The target was a bacterial DUF5615 domain-containing protein.

Target sequence: MRFLFDENLSHRLVHLLADVVPGSQHPRGVDLLGATDDNIWRYAAGTGLVIVSKDDDFRQRALLYGPPPKVVWLAVGNAGTRAIAQHIRQNLLAISGFVQDPEAAVLILPRR

Starting minibinder sequence: MKKLKRILRKMSKAQQKKVKKRLLRKMLQAAEVFELAKALGPKEFKEAARILQRALIFALEAYNFLGGPKNPAFDKLLEAINKAAQ

Predicted starting complex, target first:
Amino acid sequence: MRFLFDENLSHRLVHLLADVVPGSQHPRGVDLLGATDDNIWRYAAGTGLVIVSKDDDFRQRALLYGPPPKVVWLAVGNAGTRAIAQHIRQNLLAISGFVQDPEAAVLILPRR
Amino acid sequence: MKKLKRILRKMSKAQQKKVKKRLLRKMLQAAEVFELAKALGPKEFKEAARILQRALIFALEAYNFLGGPKNPAFDKLLEAINKAAQ
């Protein structure tokens, strides 16, 4: 599984999680910084990326239109980048199960 | 919400059924996250409740518009989340 981190998350998440989710992307690294939500949505769907975001818009799109792409939605408020990375790492099994479920569109984090 | 209702009305019955299923799974997931958030400190619980409040309001309104079965547990969940988010 590979992630596309929302642009309002740190691009450092790609590096911090490279050992467990290699090939994850941030819009800064693939020339999508400032791209519309529609363009991000279609890009993630076409490349098999799972969107990781704090924004309501991607969560709502996933609920209305379904996967692809799937969305991991972060209910973390002002959590720092390292805390977000550690939380994703601690939940990799749950995220992997979510990605493999063809009917699942959105996973809310945190869980534990 | 007028835009949400217009989108939902344009969907086929099969699409609406899929949306209802996804919304139900989301509301159940929000209940689970809210219960886990109670173990956090008061500030962290309040922040989680505010975040979940927006997600649950959206999901419940869409679910009810599509004729989802009424379940008092979700109304009670929203009341608890609203209280915690104050």

Every structure and binding effect described here was predicted by computation, not measured.

The first mutant, F58L in the binder's third helix, had weaker predicted binding than the starting design, which remained the incumbent. An aromatic ring gave way to a smaller aliphatic group, but neither protein could be placed reliably on the target, so no contact explained the loss.

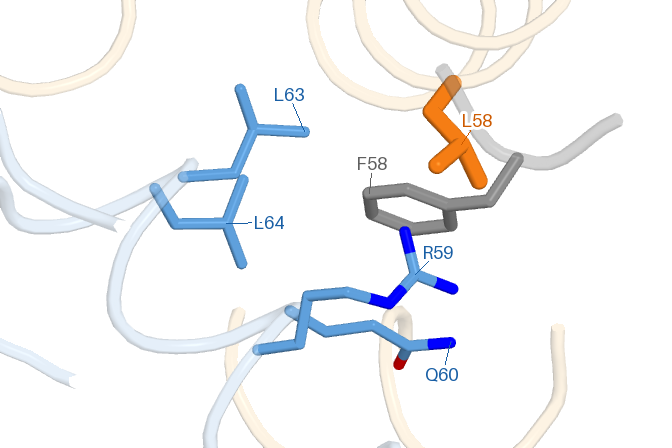
F58L beside target Arg59, Gln60, Leu63 and Leu64, with the old side chain gray, the new one orange and target residues blue. The close-ups each come from a single predicted structure, whose polar contacts are dashed; the text goes by what most predictions agree on, which may be fewer bonds.

With V33I, in the second helix, predicted affinity also fell. The binding mode was still uncertain, leaving the effect of the extra carbon unexplained, and the mutation was dropped.

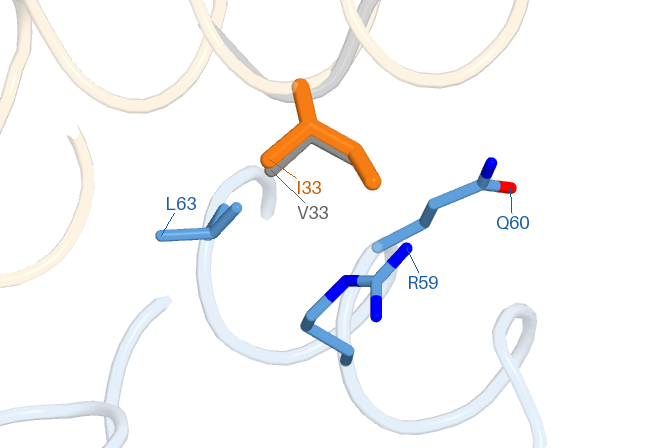
V33I near target Arg59, Gln60 and Leu63, with the old binder superimposed on the new pose.

I51D, in the third helix, made the modelled interaction far stronger, and this mutant became the incumbent. The complex now had a well-defined arrangement, in which Asp51 lay against target Trp73 and Ala75 and hydrogen-bonded to the backbone of target Val76 and Gly77. A carboxylate can accept hydrogen bonds from a loop's exposed amides, as isoleucine cannot, and this probably anchored the helix.

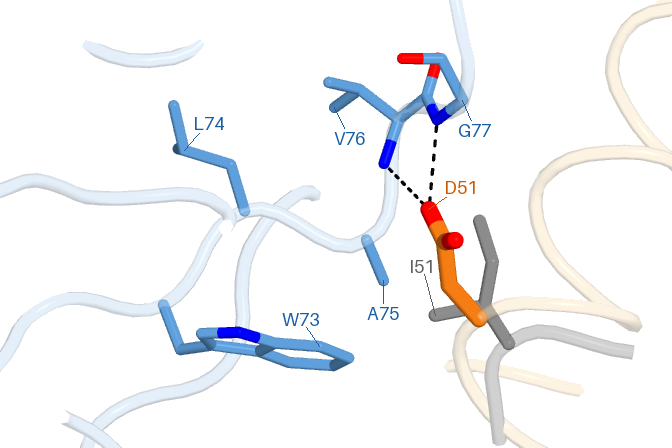
I51D beside the target segment from Trp73 to Gly77.

R54S, one turn along the same helix, lowered predicted affinity sharply and was rejected. Arg54 had rested on target Asp56 and formed a salt bridge with it, whereas the short, neutral serine only grazed target Asp56 and Arg59. Binder Asp51 also lost contact with target Trp73. A new salt bridge between binder Lys21 and target Glu103 evidently did not compensate.

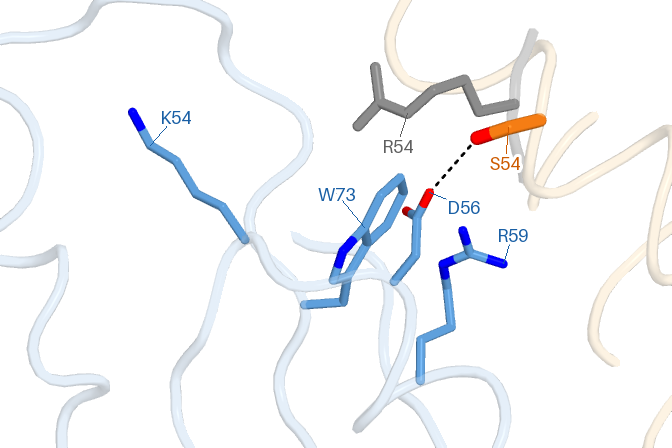
R54S with target Lys54, Asp56, Arg59 and Trp73.

Predicted binding was essentially unchanged by I7V in the first helix, and the incumbent kept Ile7. Both branched side chains leaned on target Tyr65, suggesting that this contact did not need isoleucine's additional carbon.

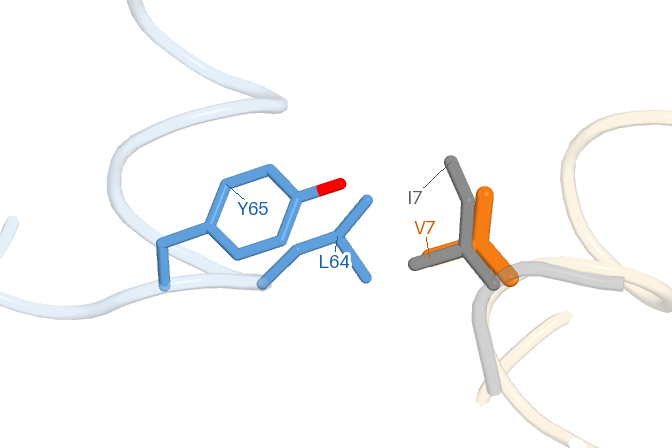
I7V beside target Leu64 and Tyr65.

For L4E/R22Q/R25K, spanning the first two helices, the modelled interaction was much weaker, and the set was discarded. In the incumbent, Leu4 touched target Leu64 and Arg25 paired with target Asp101. Binder Arg22 lay against target Leu63 and Gly66 while hydrogen-bonding to the backbone of Leu63 and Leu64. The mutant had no dependable placement, and the loss could not be assigned to any one mutation.

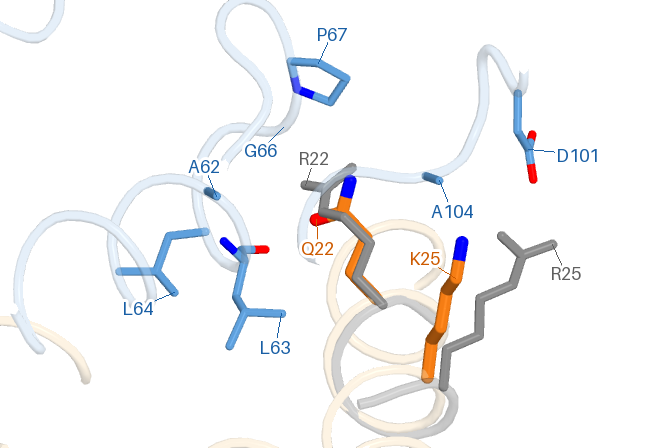
R22Q and R25K superimposed on the earlier pose, near target Leu63, Leu64, Gly66 and Asp101.

L4T, in the first helix, raised predicted affinity and was carried forward. Threonine preserved the contact with target Leu64, and binder Leu8, one turn away, now reached that residue too. The smaller side chain may have let the helix settle more closely around the target leucine.

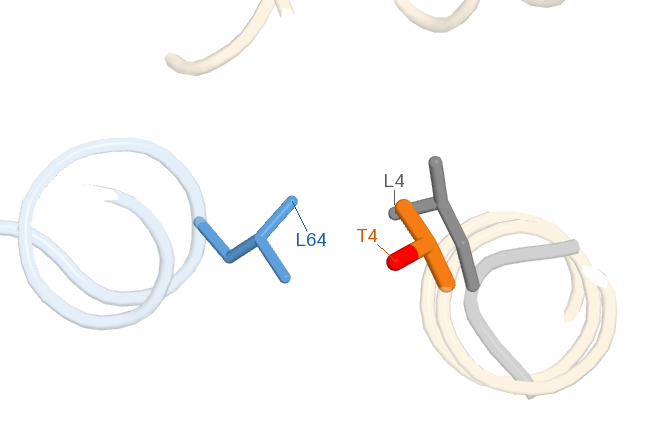
L4T beside target Leu64.

R25K alone, in the second helix, left the modelled interaction about as strong as before and was not retained. The salt bridge to target Asp101 dwindled to a marginal contact. Binder Leu36 shifted from target Arg111 to Pro110, and binder Leu40 reached target Arg111 and Arg112. Meanwhile, binder Glu32 lost its salt bridge to target Arg111, and binder Leu52 left target Ala75. Either these changes balanced out or the Asp101 pairing contributed little.

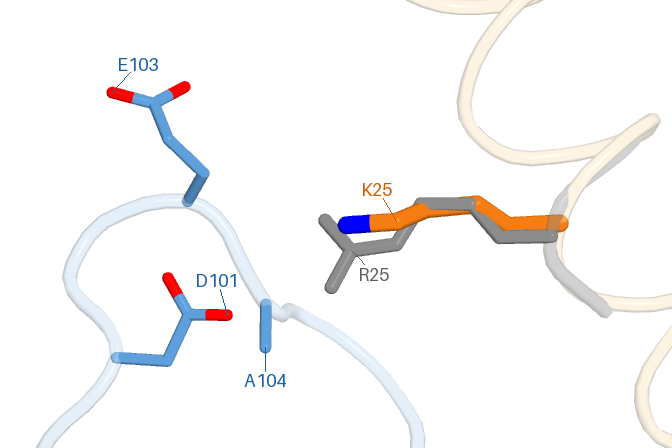
R25K with target Asp101, Glu103 and Ala104.

Predicted binding became far weaker with R22T, in the second helix, so Arg22 stayed. Its long side chain had donated hydrogen bonds to the backbone of target Leu63 and Leu64, near the end of a helix, where carbonyls tend to be exposed. Threonine was presumably too short to cap them, and the binder no longer adopted a clear pose. Loss of this arginine could also have accounted for the earlier triple mutant.

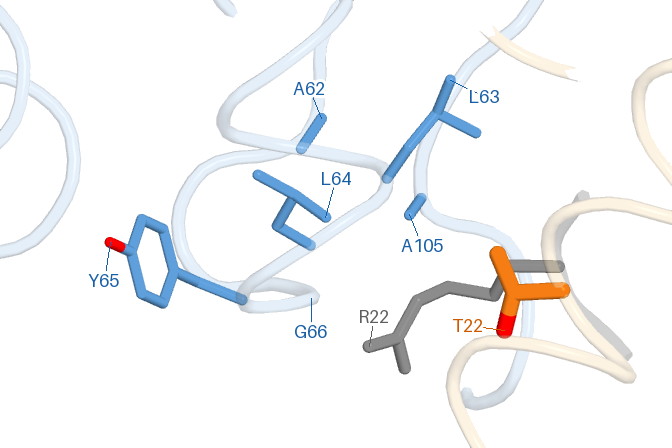
R22T beside target Leu63, Leu64, Tyr65 and Gly66.

V19N/R22W/Q29L, all in the second helix, caused a large fall in predicted affinity and was set aside. Val19 had made a nonpolar contact with target Leu64, while Gln29 had lain along target Leu107 and Ile108 and hydrogen-bonded to the latter's backbone. The mutant made position 19 polar, removed the amide at 29 and replaced the capping arginine. Any of these could have contributed, and its pose was too uncertain to distinguish them.

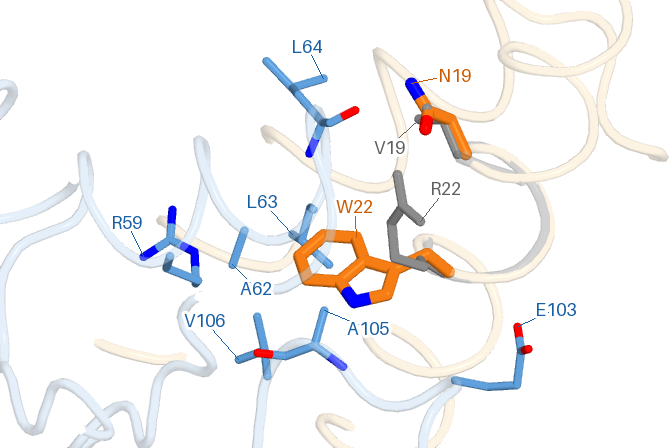
R22W and V19N superimposed on the earlier pose, near target Ala62, Leu63 and Leu64.

The single mutation V19M also weakened the modelled interaction greatly, and Val19 was kept. The compact valine had fitted against target Leu64. Methionine is hydrophobic too, but longer, so crowding was a plausible cause, although the mutant gave no trustworthy complex in which to check this.

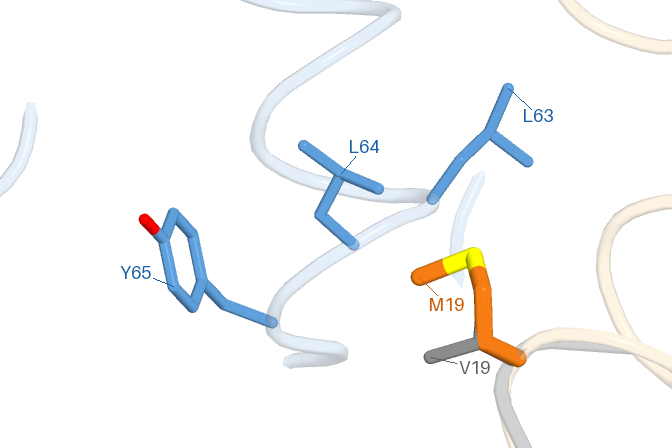
V19M superimposed on the earlier pose, beside target Leu63, Leu64 and Tyr65.

Predicted affinity rose with K26Q/A30V/A48T, across the second and third helices, and this mutant became the incumbent. Lys26 had touched target Leu63, Val106 and Ile108 and hydrogen-bonded to the Val106 backbone. Gln26 kept the Leu63 contact but lay against target Arg59 and hydrogen-bonded to it, a partnership better suited to a neutral amide than to another positive charge. Thr48 turned a glancing contact with target Ala75 into a hydrogen bond to its backbone, while Val30, like the alanine before it, scarcely reached target Ile108. Binder Gln29 and Val33 gained contacts with target Arg111, and binder Phe58 lost one with target Leu64. No mutation was tested alone, so the credit belonged to the set.

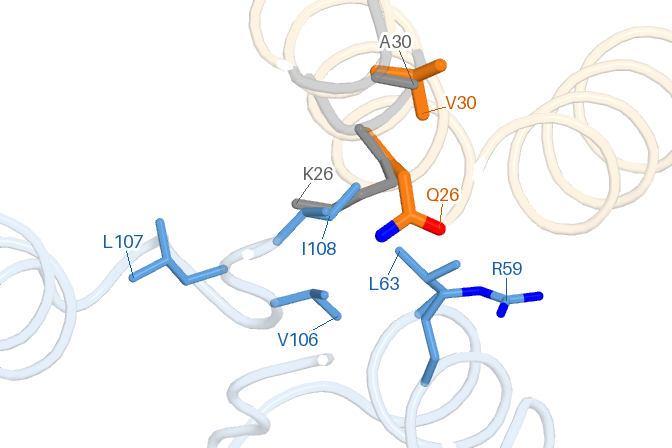
K26Q and A30V with target Arg59, Leu63, Val106 and Ile108.

M11K/L28K/L36E made no appreciable difference to predicted binding and was not adopted. In the loop after the first helix, Lys11 exchanged methionine's packing against target Leu64 for a hydrogen bond to its backbone. In the second helix, position 28 had no persistent target contact before or after. Glu36 replaced leucine's packing against target Arg111 with a salt bridge and also hydrogen-bonded to the backbone of target Arg112. Binder Phe58 regained target Leu64, but binder Gln29 lost its hydrogen bond to Arg111. The new polar bonds may only have repaid the lost contacts and the cost of shedding water.

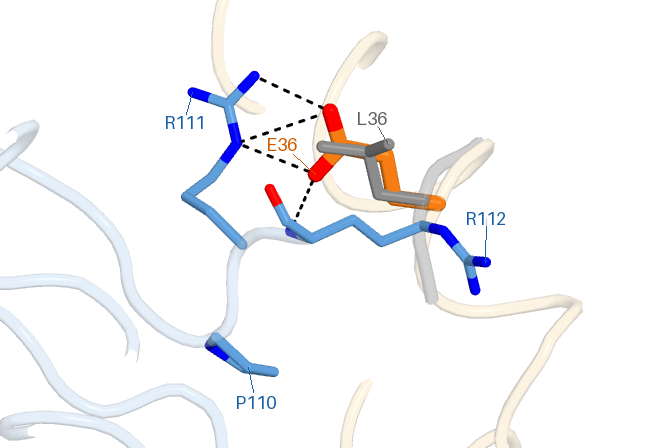
L36E beside target Pro110, Arg111 and Arg112.

With L36V, predicted affinity again held steady, and the incumbent stood. Valine touched both Arg111 and Arg112 at the target's C-terminus, amid some reshuffling of other packing contacts. Since leucine, glutamate and valine had all been accommodated, this position appeared undemanding.

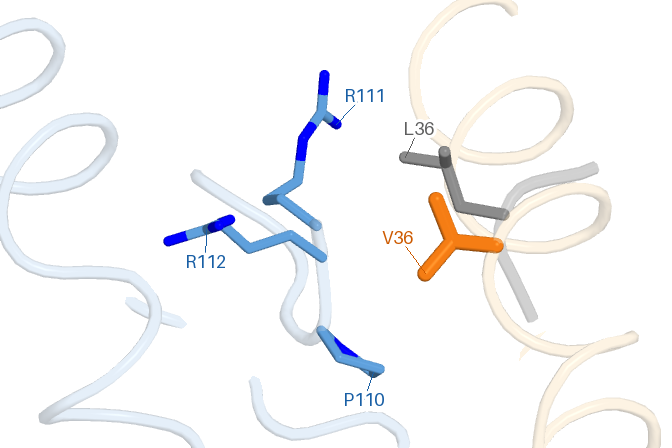
L36V beside target Pro110, Arg111 and Arg112.

The modelled interaction got far weaker with L23R/R25K/R54P, in the second and third helices, and the mutant was rejected. Arg23 retained little of leucine's contact with target Leu63, and Lys25 only brushed target Asp101 and Glu103. Pro54 touched target Asp56 and Trp73, and its backbone hydrogen-bonded to target Arg59, but the Asp56 salt bridge was gone. Contacts around target Arg111 were also rearranged. The lost charge pair echoed R54S, though proline's tendency to disrupt helices and the lost leucine packing may also have mattered.

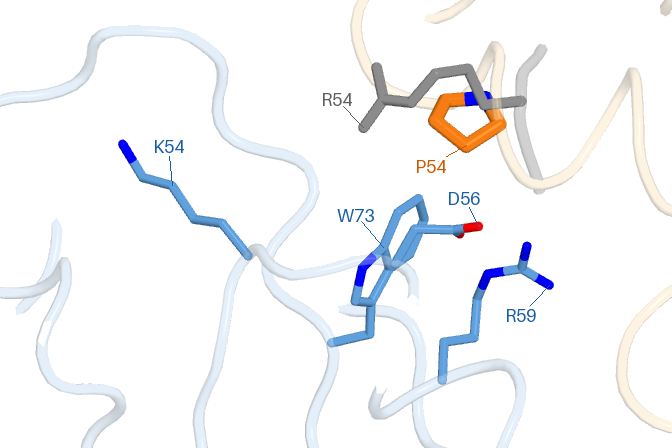
R54P with target Lys54, Asp56, Arg59 and Trp73.

R25K, retested alone on the current incumbent, left predicted binding much the same and was not kept. Here Arg25 rested against target Glu103 instead of pairing with Asp101. Lysine made only a faint contact there, and binder Val33 lost touch with target Arg111, at no evident cost.

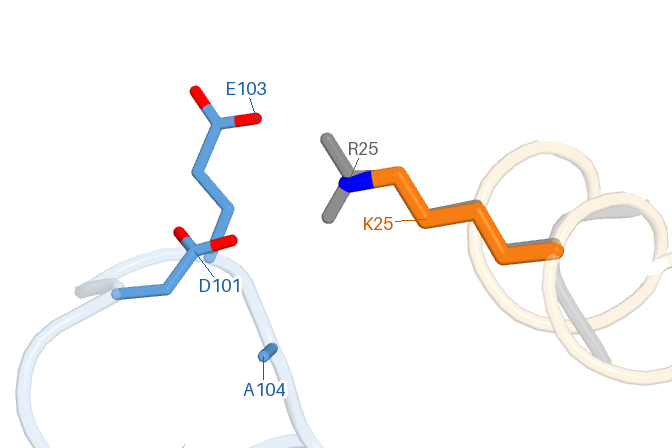
R25K near target Asp101, Glu103 and Ala104.

The best design overall was therefore L4T/K26Q/A30V/A48T/I51D, with a confidently modelled interface and far stronger predicted binding than the starting design.

Final sequence: MKKTKRILRKMSKAQQKKVKKRLLRQMLQVAEVFELAKALGPKEFKETARDLQRALIFALEAYNFLGGPKNPAFDKLLEAINKAAQ

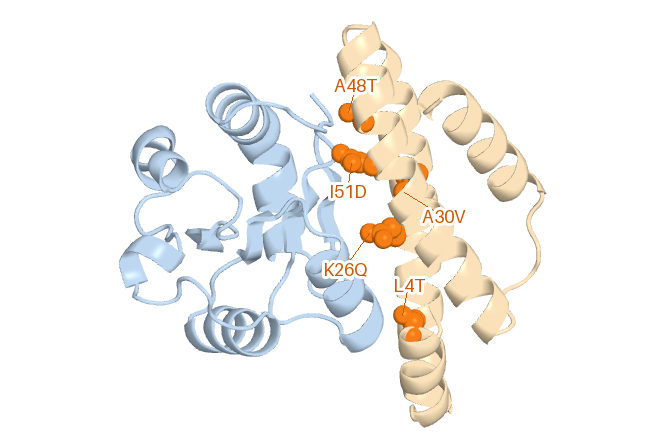
The final complex, with the target pale blue, the binder pale orange and the side chains that differ from the start as orange spheres.

For this target, the predictions favored three polar anchors on the binder: an aspartate at 51 for the backbone of target Val76 and Gly77, an arginine at 54 for target Asp56, and an arginine at 22 for the backbone of target Leu63 and Leu64. They also favored close packing around those two leucines, supplied by binder Thr4, Leu8, Met11, Val19, Leu23 and Phe58, with compact side chains preferred at 4 and 19. Binder Gln26, Val30 and Thr48 were favored as a group, bringing neutral hydrogen-bonding partners to target Arg59 and Ala75, while binder Gln29 bonded to the target strand at Val106 and Ile108.

Binder positions 7, 25 and 36 tolerated the replacements tried singly, and added charges at 11, 28 and 36 together brought no predicted gain. The changes to avoid, by these predictions, were replacing the arginine at 22 or 54, lengthening the side chain at 19, and leaving a hydrophobic residue at 51, where the target offered backbone hydrogen bonds.